# Shaping a nanobody against a FaeA/PapI family regulator

A phenylalanine on a helix, flanked by alanines and a threonine, marks the site studied here on a FaeA/PapI family transcriptional regulator from Aeromonas hydrophila. Charged residues border this largely nonpolar patch.

The target sequence: MTTTKQQRTRCSCMRRDIVAFLATCPAPATTAEVGKALNISVYSARYQLRCLALAGVVQELNRGKGAKIRWTVCRD

The binder starts as this 115-residue nanobody: QVQLVESGGGLVQAGGSLRLSCAASGFTISSTAVAWYRQAPGKEREWVAAIAGPNNYTKYADSVKGRFTISRDNAKNTVYLQMNSLKPEDTAVYYCYVDYGREYWGQGTQVTVSA

A model of the two together, with the target as the first chain:
């Protein structure tokens, strides 16, 4: 109970901060850039970004030739 | 209530320097992202630089890389833009910006660079 509530609260703040970063900086960001911006691991950033994408809040931009995955906030 | 107030603009000769300040209130800049934008007469507003997160992650537009430096002072809740080697094409109103649930813009500060 308590651990689950603390986990949800921490994840919620992290997701809010990821969205704020992506919305404030206009260029799409790689997973590594999100990690650096929030001072979290690339693994943690990837997990949160995938959750946000499933929720329709961010989108994964399709790669070009050999490009890293980049993220941006979904429009309306 | 989120508020952003820019200052430090002015008239400077090409090759000179200015430091802009963006004082934030209503939120804490240490864990979020703040950006600078600028708008020259007759042009659309363009992004200049951003600083984010507790590690001071920074990103710059190509046109200002190597000349401008974004930084922040968490104790003063203030973001700075140090502008060096200024060019006439840097002439614009400079705005600080945050998207924190919704868009917030400062009032802007005029920077004019004379040849």
């Amino acid at each position: 109970m308590t651990t689950t509530k603390q986990q949800r609260t921490r994840c919620s703040c992290m997701r809010r901060d990821i969205v704020a970063f992506l919305a404030t900086c206009p260029a799409p960001a790689t997973t590594a850039e999100v990690g650096k911006a929030l001072n979290i691991s690339v693994y943690s950033a990837r997990y949160q970004l995938r959750c946000l994408a499933l929720a329709g809040v961010v989108q994964e931009l399709n790669r070009g030739k050999g490009a890293k995955i980049r993220w941006t906030v979904c429009r309306d | 209530q989120v508020q952003l107030v820019e200052s430090g603009g002015g008239l400077v000769q090409a090759g000179g320097s200015l430091r802009l300040s963006c004082a934030a209130s209503g939120f804490t800049i240490s864990s979020t992202a703040v950006a600078w934008y600028r708008q020259a007469p007759g042009k659309e507003r363009e992004w200049v630089a951003a600083i984010a997160g507790p590690n001071n992650y920074t990103k710059y537009a190509d046109s200002v890389k190597g000349r401008f430096t974004i930084s922040r002072d968490n104790a003063k809740n203030t973001v700075y833009l140090q502008m060096n080697s200024l060019k006439p094409e840097d002439t614009a109103v400079y705005y600080c910006y945050v998207d924190y649930g919704r868009e917030y813009w400062g009032q802007g500060t005029q920077v004019t660079v004379s040849a």

Every structure and change in binding described here is computed, not measured. Numbering runs sequentially along each chain, without an antibody scheme. Substitutions are always in the binder, and each candidate is built from, and compared with, the running best.

## CDR2 and the target's Ala37 to Asn39

If we introduce Gly53Ser + Asn55Gln, both in CDR2, we can expect looser binding. In the starting design, Gly53 makes a backbone-to-backbone hydrogen bond with target Ala37, while Asn55 rests against target Asn39 and hydrogen-bonds to it. Larger side chains may disturb this arrangement, but the candidate cannot be placed reliably, so its contacts are unknown. The starting design remains the running best.

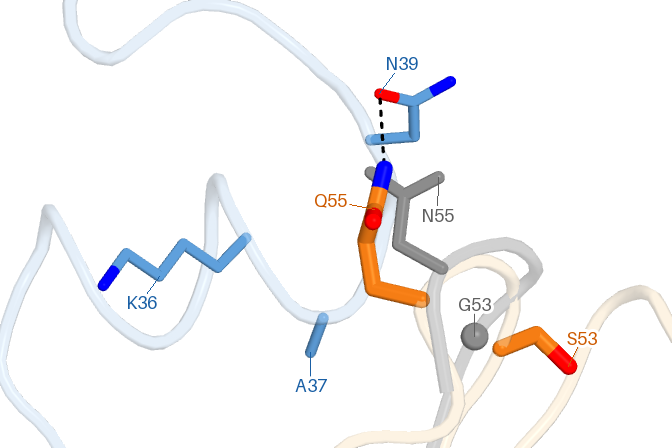
Gly53Ser + Asn55Gln near target Lys36, Ala37 and Asn39, with old side chains gray, new ones orange and target residues blue. Throughout, dashed lines are the polar contacts of just the one model drawn; a bond that most other predictions lack is treated as absent in the text.

For binding to the target, Val34Met + Asn55Ile is predicted to be detrimental. Val34, in CDR1, only grazes target Thr24. Isoleucine at 55 cannot offer target Asn39 a side-chain hydrogen bond, although without a dependable structure the loss cannot be traced to either substitution. Both are dropped.

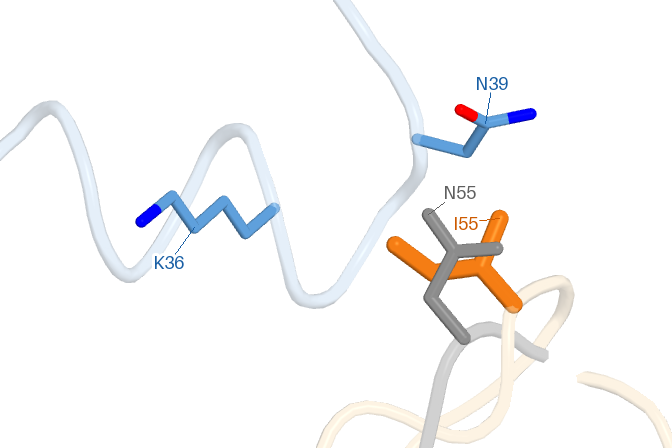
Asn55Ile beside target Lys36 and Asn39.

Here is the call for Gly53Val + Tyr100Arg: predicted binding is up. Position 53 trades its backbone bond with target Ala37 for packing against Asp17. In CDR3, Tyr100 brushed target Arg16, and Arg100 finds no lasting partner. Elsewhere, framework Trp47 gains a hydrogen bond to target Thr24 as binder Asp99 loses one. These mixed shifts single out neither substitution, and both enter the running best.

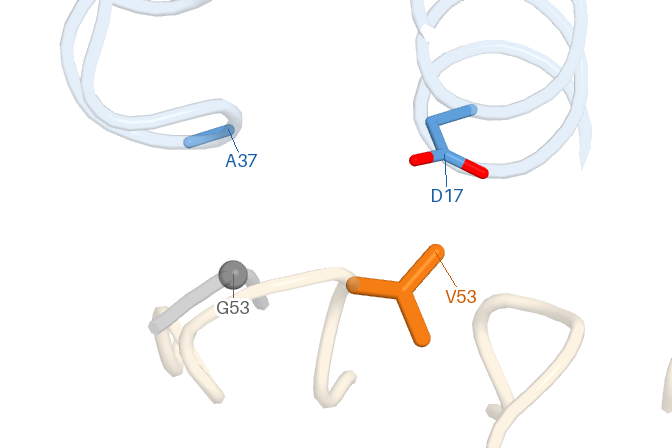
Gly53Val with target Asp17 and Ala37.

## The helix face around target Phe21 and Thr24

There is reason to expect that Tyr57Ser makes binding much weaker. This CDR2 tyrosine lies against target Phe21, Glu33, Lys36 and Ala37 and hydrogen-bonds to Glu33. Serine keeps a hydroxyl but lacks the ring's surface and reach, which probably explains why no convincing complex emerges. Tyr57 stays.

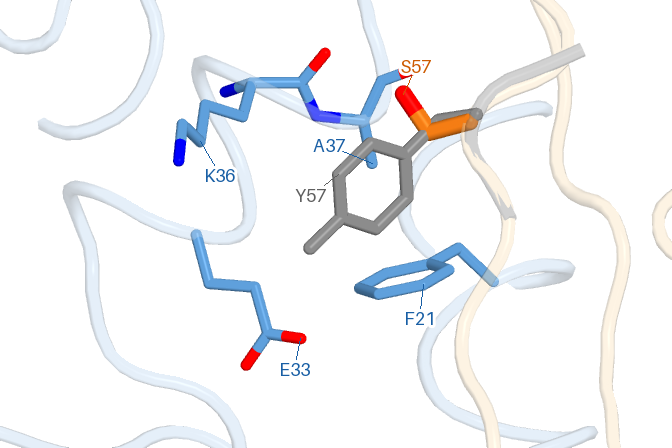
Tyr57Ser overlaid on the earlier pose, with target Phe21, Glu33, Lys36 and Ala37.

If we introduce Ala33Trp + Ala52Met, the prediction is far looser binding. Ala33 in CDR1 sits against target Ala20 and Thr24, and Ala52 in CDR2 against Phe21. Methyl groups already in contact suggest little room for bulk, though the new side chains' positions are uncertain. The pair is discarded.

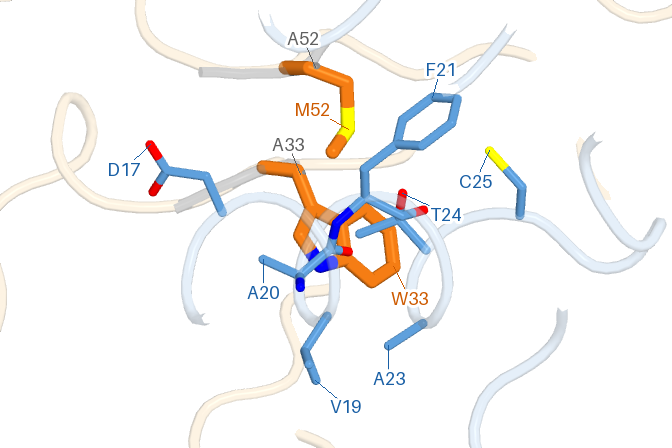
Ala33Trp + Ala52Met overlaid on the earlier pose, near target Ala20, Phe21 and Thr24.

For modelled binding, Val34Pro + Tyr97Thr is strongly detrimental. Both original residues meet target Thr24, Val34 only faintly. Threonine removes the CDR3 ring that packed there, and proline may distort the strand supporting CDR1. No trustworthy structure separates these explanations, and neither substitution is kept.

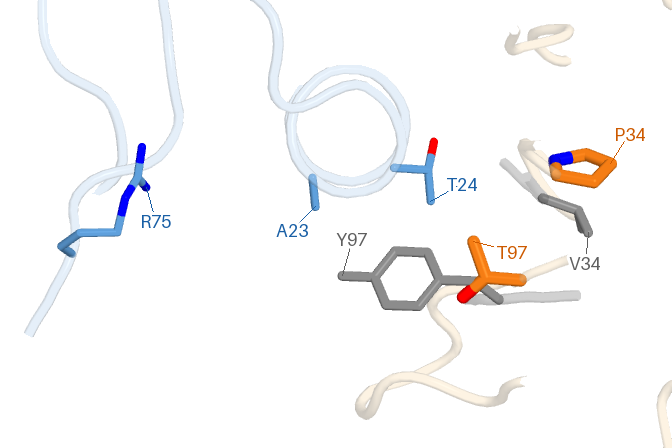
Val34Pro + Tyr97Thr with target Ala23, Thr24 and Arg75.

The call for Ala35Asn + Ala52Trp + Asn55Gln is that computed binding is sharply down. The original residues touch target Thr24, Phe21 and Asn39, respectively. All three grow, so crowding is plausible, but the candidate's fit is unresolved. The running best stands.

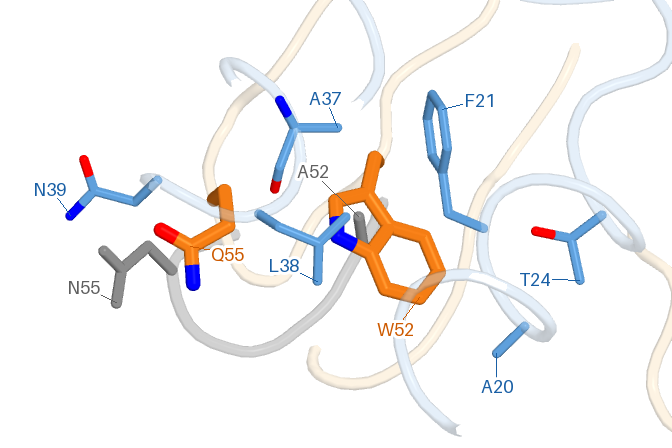
Ala52Trp + Asn55Gln near target Phe21, Ala37 and Asn39.

We have reason to expect that Ala52Pro + Val53Pro weakens binding greatly. Ala52 contacts target Phe21 and Val53 contacts Asp17, whereas the prolines cannot be located with confidence. Consecutive prolines restrict the backbone and remove its amide hydrogens, perhaps bending CDR2 out of shape. Both are left behind.

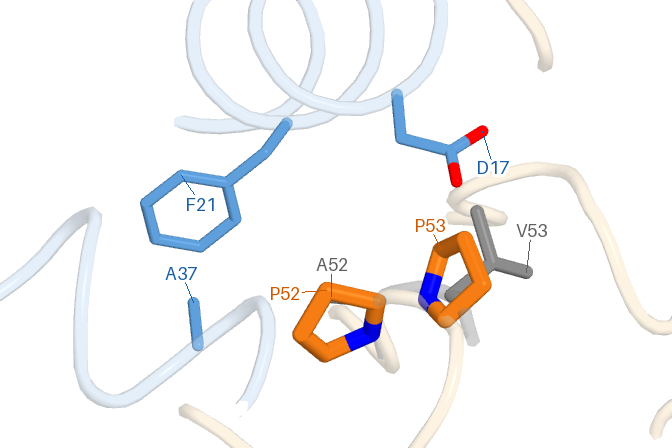
Ala52Pro + Val53Pro with target Asp17, Phe21 and Ala37.

Introduce Ala50Arg + Glu103Ala, and we see much looser predicted binding. Ala50 in CDR2 just reaches target Thr24 and Cys25, and Glu103 in CDR3 skims Arg75. Arginine may be too long for position 50, while alanine removes a negative charge near a positive one. With no settled complex, both ideas are conjecture, and the pair is rejected.

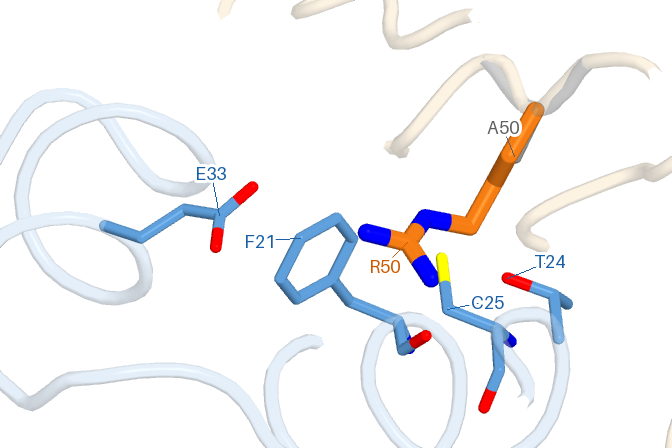
Ala50Arg overlaid on the earlier pose, with target Phe21, Thr24, Cys25 and Glu33.

For binding, Tyr57Gly + Tyr97His is expected to be severely detrimental. Glycine strips away the ring that covers target Phe21, Lys36 and Ala37, along with the hydroxyl that reaches Glu33. Histidine offers target Thr24 a smaller, more polar ring. No clear binding mode results, echoing Tyr57Ser, though histidine may contribute too. Neither is retained.

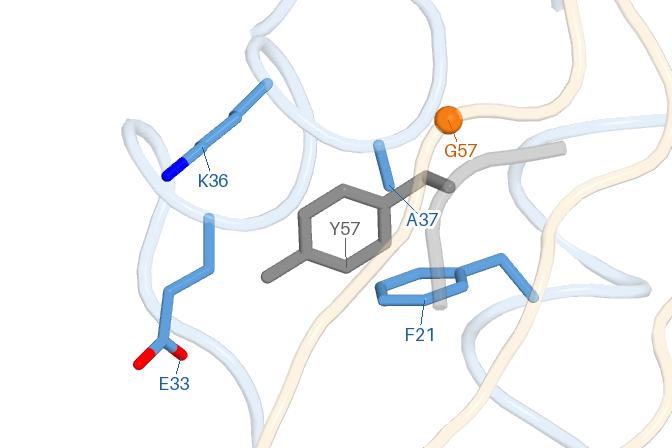
Tyr57Gly with target Phe21, Glu33, Lys36 and Ala37.

## CDR3 and CDR2 around target Ala23 and Thr24

Here is the call for Ala50Ser + Asp99Tyr: modelled binding is up. Ser50 turns a glancing contact into a hydrogen bond with target Thr24. Tyr99 keeps the aspartate's contact with target Ala23 and extends to Val19, nonpolar neighbours that should suit a ring better than a charge. Binder Ala33 and Trp47 lose their links to Thr24, but the gains apparently outweigh this. Both substitutions carry forward.

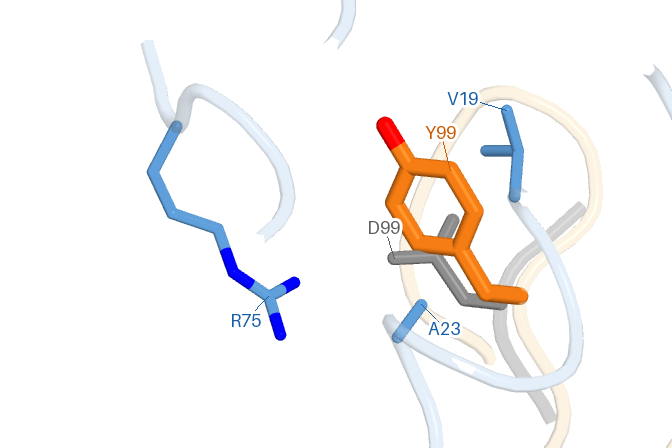
Asp99Tyr with target Val19, Ala23 and Arg75.

There is reason to expect that Asn55Arg + Tyr97Phe + Glu103Asp makes binding stronger. Arg55 still leans on target Asn39. Phe97 stays against Thr24 but gives up the hydrogen bond that Tyr97 has by now formed with the Ala23 backbone. Asp103 preserves a salt bridge to target Arg75 with a shorter side chain.

Nearby, binder Tyr99 reaches target Val73, and binder Lys59 meets Phe21. Ser50 redirects its hydrogen bond to the Thr24 backbone, while framework Tyr37 loses its own there. The benefit may lie in this overall reseating, and all three substitutions join the running best.

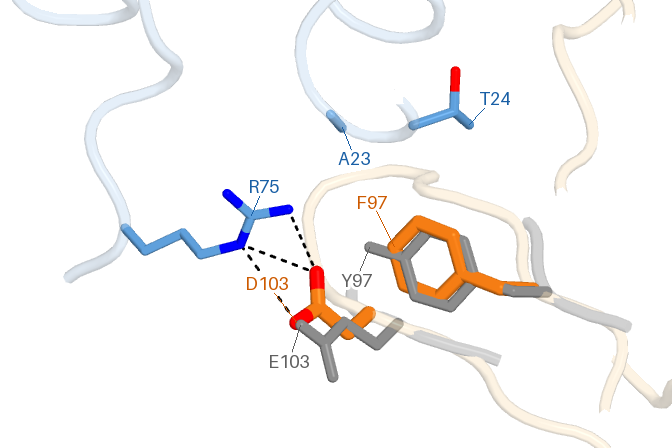
Tyr97Phe + Glu103Asp with target Ala23, Thr24 and Arg75.

If we introduce Val53Pro + Tyr57Gly + Tyr99Phe, far looser binding is predicted. Val53 touches target Asp17, Tyr57 spans the Phe21 patch, and Tyr99 covers Val19, Ala23 and Val73. The replacements yield no credible arrangement. The first two appeared in earlier large losses, so we learn little about phenylalanine at 99. None is adopted.

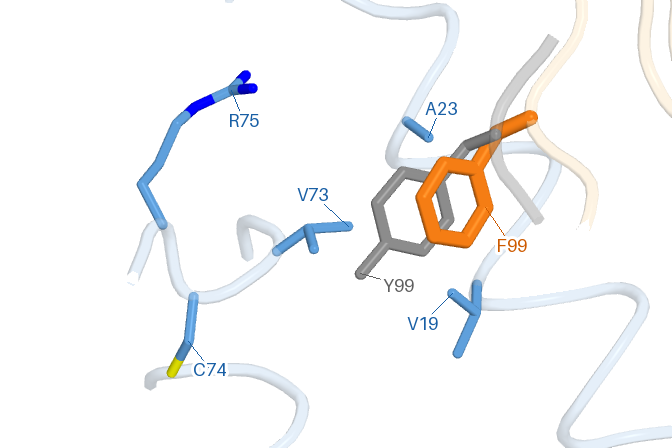
Tyr99Phe near target Val19, Ala23 and Val73.

## CDR1, CDR2 and the rim near target Asp17

For binding to the target, Ser30Arg is computed to be about neutral. Neither side chain holds a persistent target contact at this CDR1 position, which likely explains the indifference. The running best keeps Ser30.

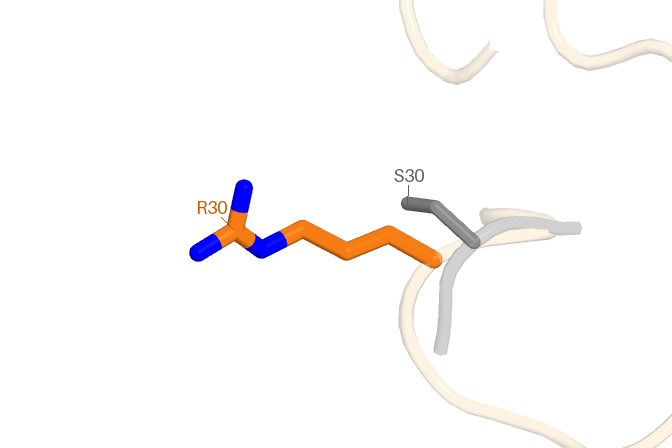
Ser30Arg, with no target residue close enough to draw.

The call for Val53Gly is that predicted binding is up. Restoring glycine exchanges packing on target Asp17 for a light touch on Ala37. Binder Ala33 regains target Phe21 and Thr24, and Pro54 regains Asn39, although Lys59 loses packing on Phe21 and Glu33. Glycine may let its neighbours settle closer, and it is kept. This hints that Tyr100Arg drove the earlier gain alongside valine, though the surroundings have since changed.

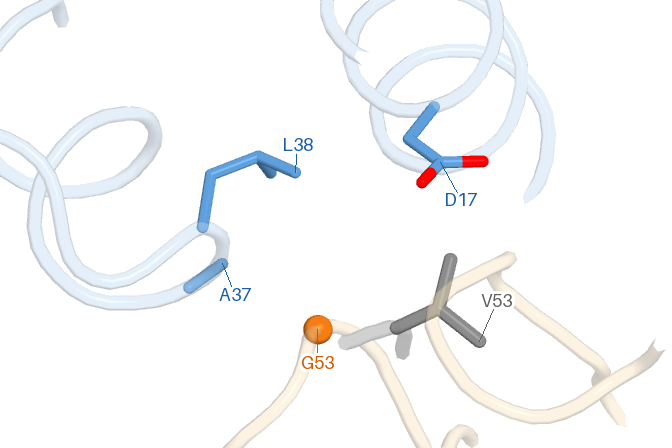
Val53Gly with target Asp17, Ala37 and Leu38.

There is reason to expect that Ser31Glu + Gly53Asn + Phe97Ile makes binding far weaker. Ser31 in CDR1 hydrogen-bonds to target Asp17, which glutamate could repel. Asparagine adds bulk near target Ala37, and isoleucine removes the ring on Thr24. The modelled complex is too uncertain to distinguish these causes, and all three are dropped.

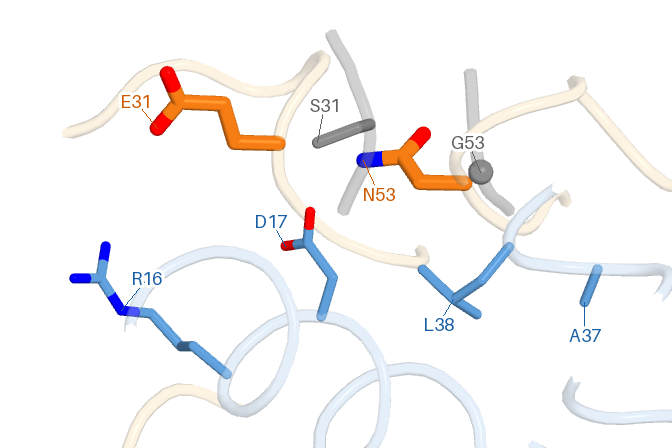
Ser31Glu + Gly53Asn overlaid on the earlier pose, with target Arg16, Asp17, Ala37 and Leu38.

## The interface as a whole

The overall best carries Ala50Ser + Asn55Arg + Tyr97Phe + Asp99Tyr + Tyr100Arg + Glu103Asp. It is predicted to bind far better than the start, through a confidently modelled interface.

Its sequence: QVQLVESGGGLVQAGGSLRLSCAASGFTISSTAVAWYRQAPGKEREWVASIAGPRNYTKYADSVKGRFTISRDNAKNTVYLQMNSLKPEDTAVYYCFVYRGRDYWGQGTQVTVSA

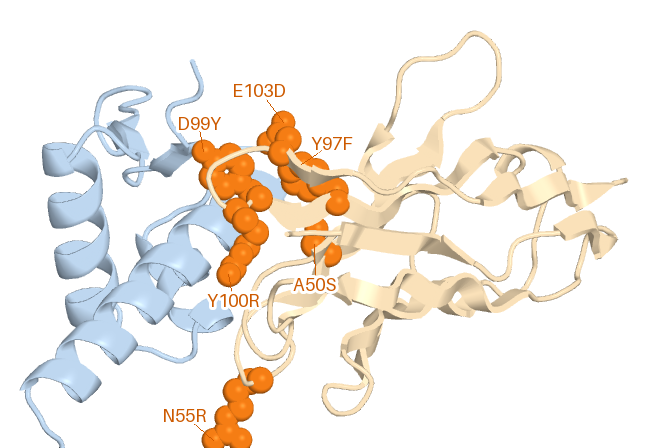
The final complex, with the target pale blue, the binder pale orange and side chains that differ from the start as orange spheres.

The predictions favor small residues against the target's Phe21 and Thr24, with aromatic rings around them. On the binder, that means alanine at 33, 35 and 52, and serine at 50 bonding to the Thr24 backbone. Tyr57 covers target Phe21 and bonds to Glu33, Phe97 rests on Thr24, and Tyr99 spans Val19, Ala23 and Val73. Tyr57 and Gly53 have the clearest support, since each was tested alone; other preferences are inferred from combinations and contacts.

At the rim, the favored design pairs binder Ser31 with target Asp17, Lys59 with Glu33, Asp103 with Arg75, and Arg55 with Asn39. Binder Arg100 lies against the like-charged target Arg16, so its contacts do not explain any benefit. The predictions argue against removing the rings at 57 or 97, adding bulk at 33, 50 or 52, placing proline at 34, 52 or 53, and bringing an acid up to the target's Asp17.